# Reshaping a minibinder's interface with ribosomal protein S25e

The starting design was a helical minibinder of 87 residues, set against the 30S ribosomal protein S25e from the TACK group of archaea. None of the binders described here was made or assayed, so every structure and every effect on binding is a prediction.

Target sequence: MSEKQKEKIVRSVEVTQDMLDEMKKALRRAKAVTPQSLAESYGIKVSVAKRVLRELEREGVVVYVNGNSKLKIYRGVES

Starting design: SNEELIKILKIIERRMIEDPSEELLDPAIIVLRLFGIDDEEVRQRVREIASAFNKYRYYYDRSPSEAERYKRELREAMERLLEVLRQ

A model of the two together, with the target as the first chain:
């Protein structure tokens, strides 16, 4: 459930709602993003960044482009 | 910005070294394409990276000394690409 996943991420205090909203705005037009680059940009764990990107993909904010189990590459839907 | 591209390429380089998989050349090429970068100098730098990475992958579990040599060549090839992207 998309809304339940957002609540889980915010409830764990790993990402605030304001931070999540900012991520959506920034990533919608991003030419490329990886869990690692997102984690570095926002000072969060890579595991958290992976969850955020899966949720944003489910919401249609980013699109999976290429990758493997070790490295996933997304782009913003409006990029 | 090229700053984001450089950041992602350095992430890919680290993964190439830590877990040398063939799929890591394709990710690097795809990221360059997503940023709209496709000139001959960049293509040449990518060929140099591919050559060094393929040799590193080959020796990774066969010869530590050769693997170390080609790891160094891979890092140098990547730096040459990054220098082009910084201009």
């Amino acid at each position: 459930m998309s809304e339940k996943q957002k609540e889980k991420i915010v409830r764990s205090v790993e990402v605030t709602q304001d931070m999540l909203d900012e991520m959506k705005k920034a990533l919608r037009r991003a030419k490329a993003v990886t869990p690692q680059s997102l984690a570095e940009s926002y000072g969060i764990k890579v595991s958290v960044a992976k969850r955020v990107l899966r949720e944003l993909e489910r919401e249609g904010v980013v699109v999976y482009v290429n990758g493997n189990s070790k490295l996933k590459i997304y782009r913003g839907v409006e990029s | 910005s090229n700053e984001e591209l450089i950041k992602i390429l350095k992430i890919i380089e680290r993964r190439m070294i830590e877990d040398p998989s063939e799929e890591l050349l394709d990710p690097a090429i795809i990221v360059l394409r997503l940023f709209g970068i496709d000139d001959e100098e960049v293509r040449q730098r990518v060929r140099e990276i591919a050559s060094a990475f393929n040799k590193y992958r080959y020796y990774y579990d066969r010869s530590p000394s050769e693997a170390e040599r080609y790891k160094r060549e891979l890092r140098e090839a990547m730096e040459r690409l990054l220098e082009v992207l910084r201009q």

The binder met the target with its first two helices. On helix 1, K7 donated a hydrogen bond to target S41, I8 rested on target A32, I11 lay against target Q36 and S37, and I12 touched target L71. In the following loop, D19 formed a salt bridge with target K70.

Helix 2 ran across the target's strands, with P27 on target L71, I30 on target N66, V31 on target I73 and L34 on target V65. Binder F35 reached the target's loop residues K31 and A32. Each new design was made from the best one so far, called the parent, and judged against it.

## Where the two helices meet the target

The first design carried L34A, on helix 2, and the modelled interface deteriorated sharply. The leucine had leaned on target V65, and with alanine the binder could no longer be placed reliably on the target. Alanine keeps just one of leucine's four side-chain carbons, so the likely cause was a loss of hydrophobic cover over the strand.

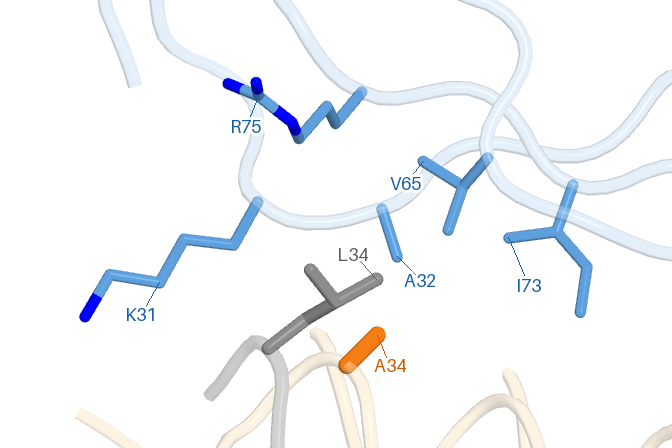
L34A beside target K31, A32, V65, I73 and R75, with the old side chain in gray, the new one in orange and the target's residues in blue. In every panel, a dashed line is a polar contact in that particular model; the description keeps to bonds found in a majority of the models.

I11L, on helix 1, was predicted to be very harmful. Isoleucine had contacted both Q36 and S37 on a target helix, whereas leucine kept only Q36, and binder K7 also lost its hydrogen bond to target S41. The two side chains are isomers that differ in where they branch, which suggests that shape mattered here as well as hydrophobicity.

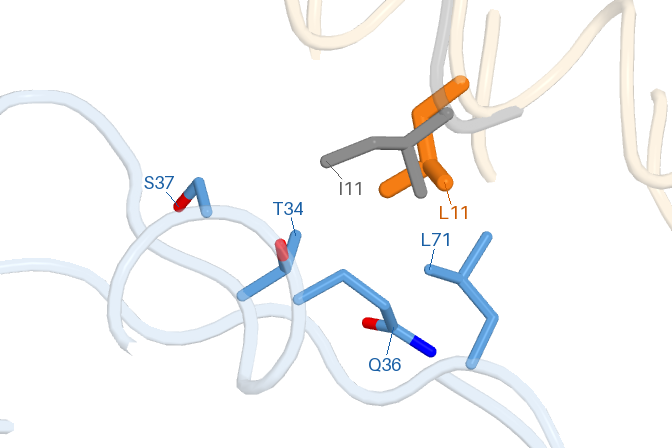
I11L with target T34, Q36, S37 and L71.

Back on helix 2, L34D was expected to hurt badly. The leucine's contact with target V65 gave way to a complex with no dependable arrangement. Aspartate is shorter than leucine and carries a charge that is costly to remove from water. Together with the alanine result, this pointed to a need for a sizeable nonpolar side chain at position 34.

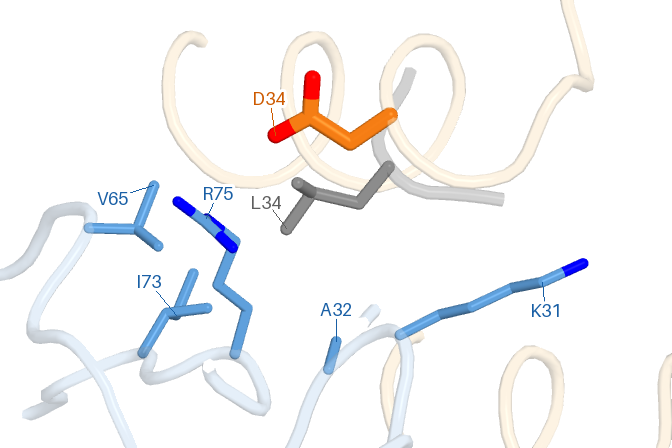
L34D overlaid on the parent's pose, with target K31, A32, V65, I73 and R75.

With V31I, one turn earlier on the same helix, the modelled interface deteriorated. Isoleucine kept valine's contact with target I73, and new contacts appeared from binder S21 to target K70, binder E23 to target N68 and binder I30 to target I73. These gains did not explain the outcome, and they showed that a design can touch the target in more places and still fare worse.

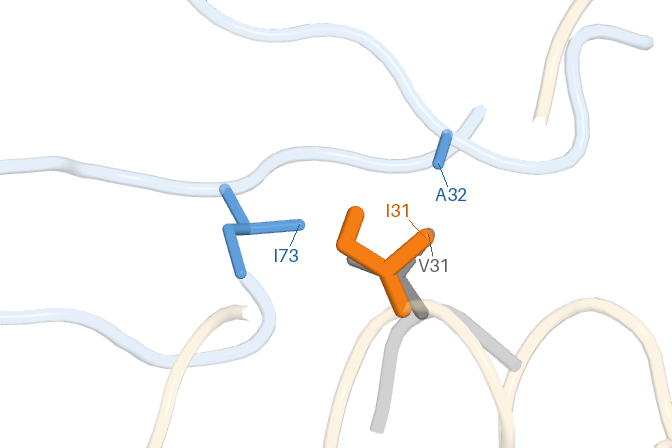
V31I next to target A32 and I73.

E23Y, near the start of helix 2, was predicted to be harmless but brought no benefit, so it was not kept. The glutamate had only grazed target N68, and the tyrosine found no lasting partner. An aromatic ring apparently had little to offer at this edge of the interface.

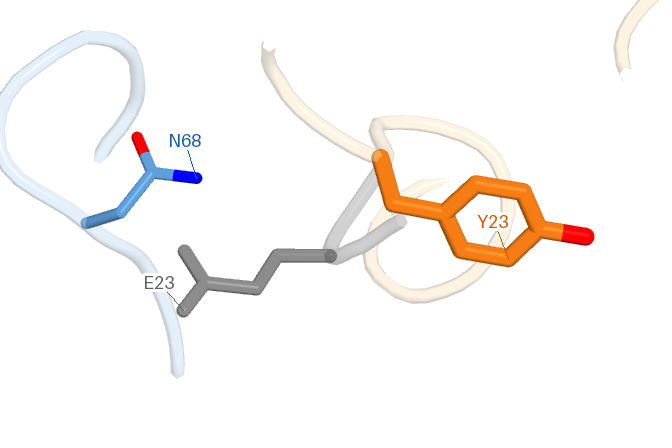
E23Y and target N68.

The next design, I8V on helix 1, was expected to hurt a great deal. Isoleucine had sat against target A32, and with valine the binder's position became uncertain. Valine has the same branching but one carbon fewer. Because the target's alanine projects so little, the binder may have needed isoleucine's full length to reach it.

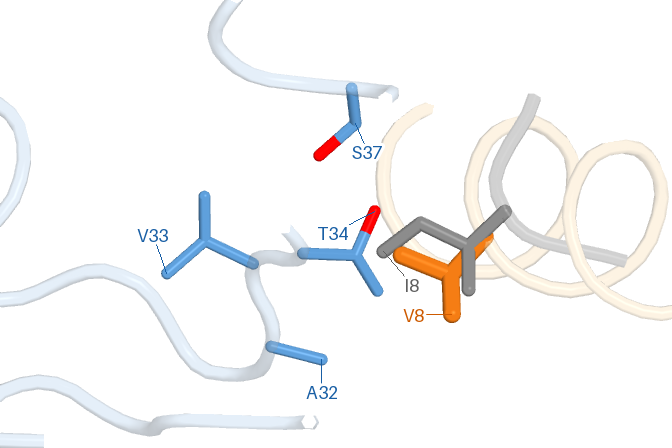
I8V among target A32, V33, T34 and S37.

V31W made the modelled interface deteriorate severely. Where valine had fitted against target I73, tryptophan left the binder without a well-defined binding mode. Both replacements at position 31 were larger than valine, and the bulkier one fared worse, so space there was probably tight.

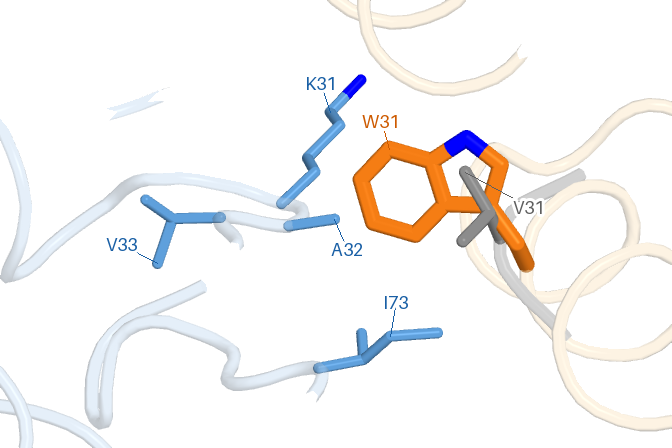
V31W overlaid on the parent's pose, with target K31, A32, V33 and I73.

## The start of helix 1 and the target's serines

E4Y was predicted to be strongly harmful. The glutamate had made no consistent contact, while the tyrosine lay against target S37 and formed a hydrogen bond with it. Binder E23 also gained a contact with target N68, but the hydrogen bond from binder K7 to target S41 disappeared. One reading is that the ring won its own contact by disturbing a more useful arrangement next door.

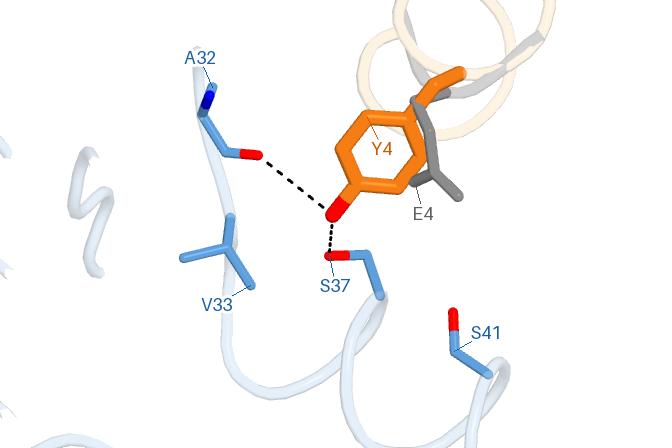
E4Y with target A32, V33, S37 and S41.

The lysine itself changed in K7N, and the modelled interface deteriorated. Lysine had reached target S41, whereas asparagine held no stable contact with the target. Asparagine can also donate hydrogen bonds, so its shorter reach was the probable fault. The setback was smaller than with I11L or E4Y, suggesting that the loss of this bond accounted for only part of their cost.

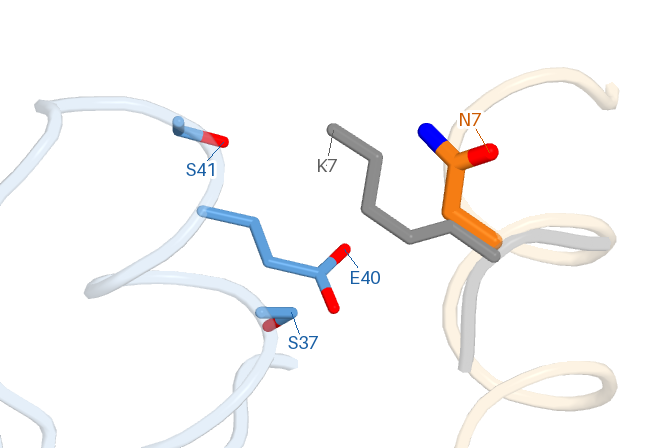
K7N facing target S37, E40 and S41.

## Helix 2 along the target's strands

D26S, made like all the earlier edits on the starting design, was predicted to be helpful, and this design became the parent. Neither aspartate nor serine touched the target consistently, so direct contacts did not account for the gain. Removing a negative charge may have eased repulsion from binder E22 and E23, about a turn away.

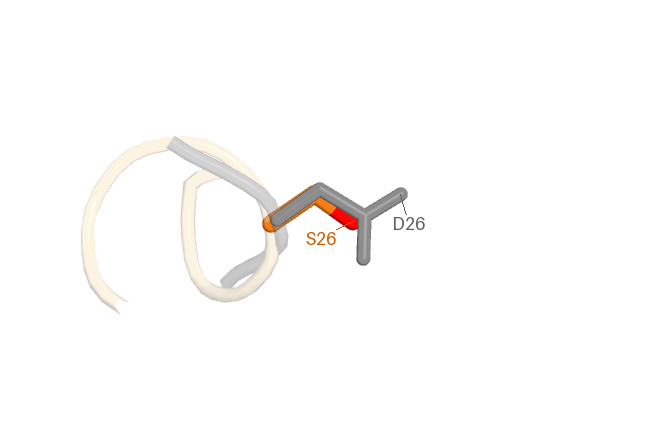
D26S, with no target residue near enough to be drawn.

When I30T was added, the modelled interface improved. Isoleucine had simply rested against target N66. Threonine kept that contact, formed a hydrogen bond with the same residue and also touched target V65. Elsewhere, binder S26 gained its own hydrogen bond to target N66, and binder K7 came against target E40.

Threonine branches as isoleucine does but carries a hydroxyl, which plausibly made it a better partner for a polar asparagine. The parent now carried D26S/I30T.

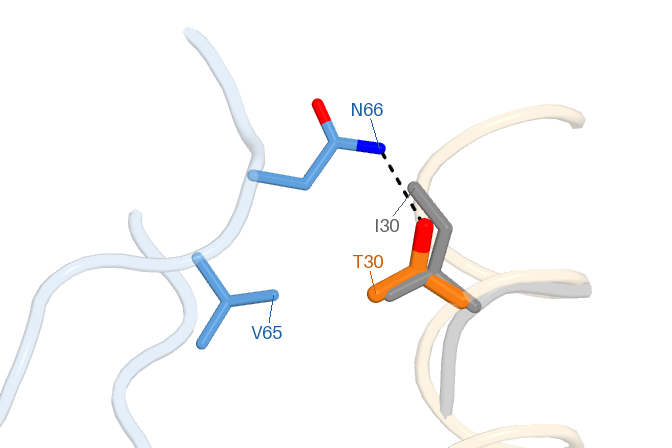
I30T against target V65 and N66.

E22I, at the start of helix 2, left the modelled interface essentially unchanged and was not carried forward. The glutamate had formed a hydrogen bond with target N68 and touched target K70, and isoleucine retained only the K70 contact. The lost bond seemed to be worth little, as is common at the rim of an interface, where water competes for polar groups.

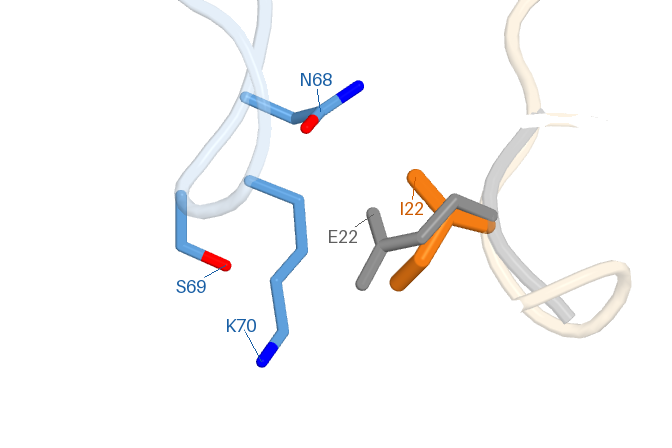
E22I near target N68, S69 and K70.

The design with P27M was expected to help. In the parent, proline had only brushed target N66, G67, L71 and I73, while methionine settled against the last three. The surroundings shifted too. Binder I11 gained a contact with target L71, binder R15 met target K70, and binder S21 formed a hydrogen bond with target N68. Meanwhile, binder I12 and L24 drew back from target L71, and binder E22 from target K70.

Methionine's long, flexible side chain probably filled the space beside the target's glycine and its two hydrophobic neighbours. Replacing proline also restores a backbone hydrogen bond donor, which may have steadied helix 2. The edit was kept, making the parent D26S/P27M/I30T.

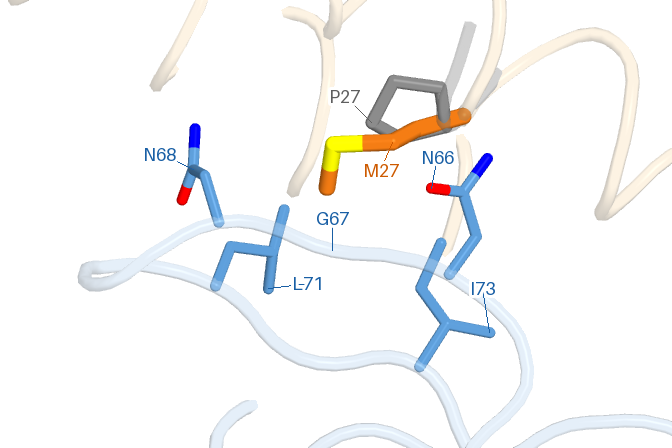
P27M with target N66, G67, N68, L71 and I73.

S26F was predicted to be neutral, and serine stayed. In this parent the serine made only glancing contact with target N66, and phenylalanine did no more. Binder L34 traded target R75 for target V65, and the salt bridge between binder D19 and target K70 was lost. That such different side chains fared alike fitted the idea that the earlier gain at position 26 came from removing aspartate.

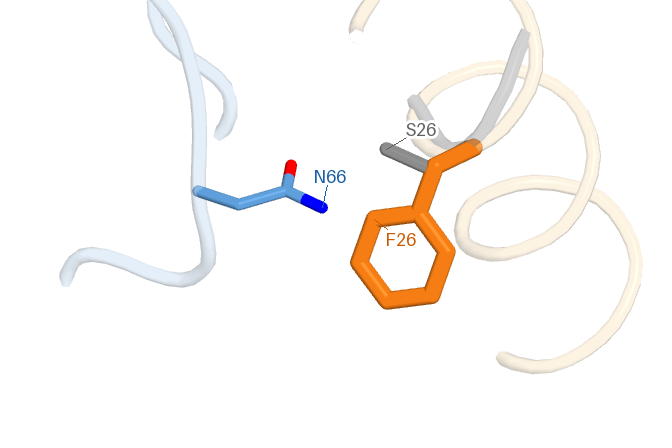
S26F beside target N66.

## The nonpolar face of helix 1 and the helix behind

With I12Y, on helix 1, the modelled interface deteriorated markedly. Isoleucine had been in light contact with target L71 and I73, and tyrosine pressed against both. Binder R15 gained a hydrogen bond to the backbone of target K70 and no longer sat close to that residue's positive charge.

However, binder M27 lost its contact with target I73, and binder T30 no longer lay against target N66. The large ring may have competed with helix 2 for the same patch, loosening contacts that mattered more than those it made.

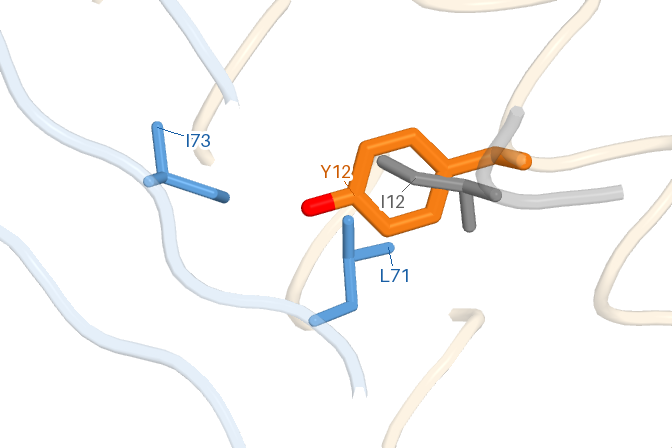
I12Y with target L71 and I73.

K55S, on helix 3, was expected neither to help nor to hurt, and the parent was retained. Neither lysine nor serine engaged the target in a sustained way, so this change in length and charge presumably lay too far from the interface to matter.

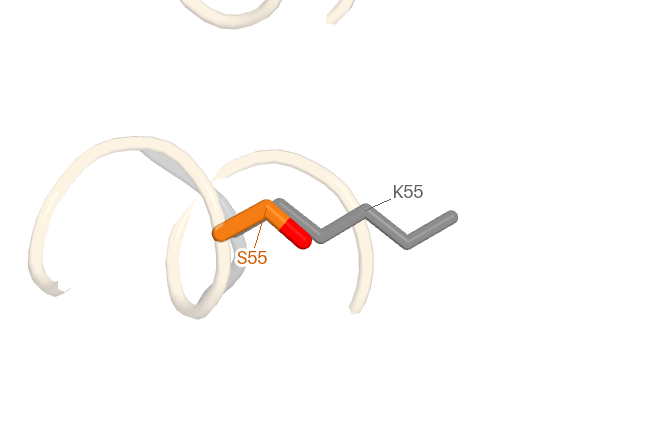
K55S, with no target residue within drawing range.

I8K, on helix 1, was predicted to be highly harmful. In place of isoleucine's contact with target A32, there was no trustworthy placement of the binder at all. Lysine is long enough to reach, but it would bring a charge into a nonpolar contact. Alongside I8V, this suggested that position 8 needed both sufficient size and hydrophobic character.

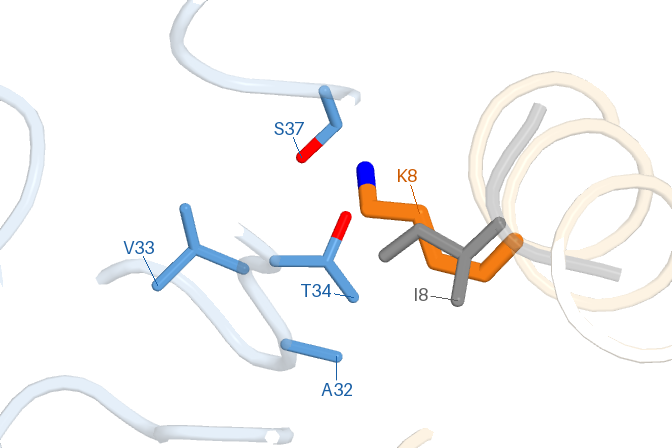
I8K among target A32, V33, T34 and S37.

## The interface as a whole

The best design carried D26S/P27M/I30T. Its modelled interface was greatly improved over that of the starting design and was predicted with confidence.

Final design: SNEELIKILKIIERRMIEDPSEELLSMAITVLRLFGIDDEEVRQRVREIASAFNKYRYYYDRSPSEAERYKRELREAMERLLEVLRQ

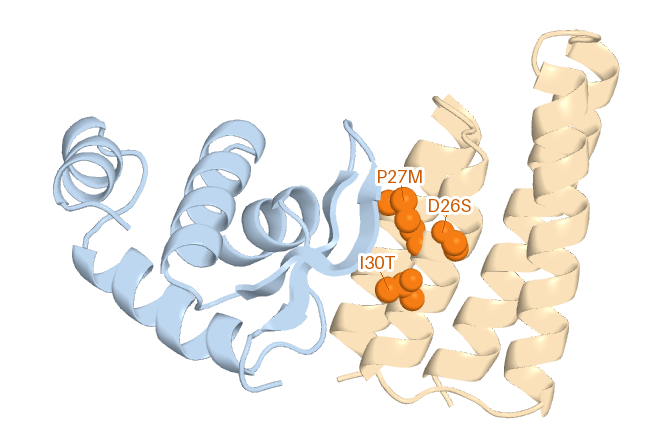
The final complex, with the target in pale blue, the binder in pale orange and the side chains changed by D26S/P27M/I30T as orange spheres.

Against this target, the predictions favored a closely fitted nonpolar core. On helix 1, that meant isoleucine at position 8 against target A32, and at position 11 against target Q36, S37 and L71. On helix 2, it meant methionine at 27 over target G67, L71 and I73, a compact valine at 31 against target I73, and leucine at 34 near target V65 and R75. Binder F35 also met target K31 and A32, although no edit tested it.

Around that core, the predictions favored polar groups with the reach to meet their partners: a long lysine at position 7 for target S41, and threonine at 30 for target N66. Uncharged residues suited position 26 better than aspartate, while the single edits at 22, 23 and 55 made little difference.

The changes they disfavored were shortening or charging positions 8 and 34, shortening 7, moving the branch at 11, enlarging 31, and placing tyrosine at 4 or 12, where new contacts came at the expense of existing ones.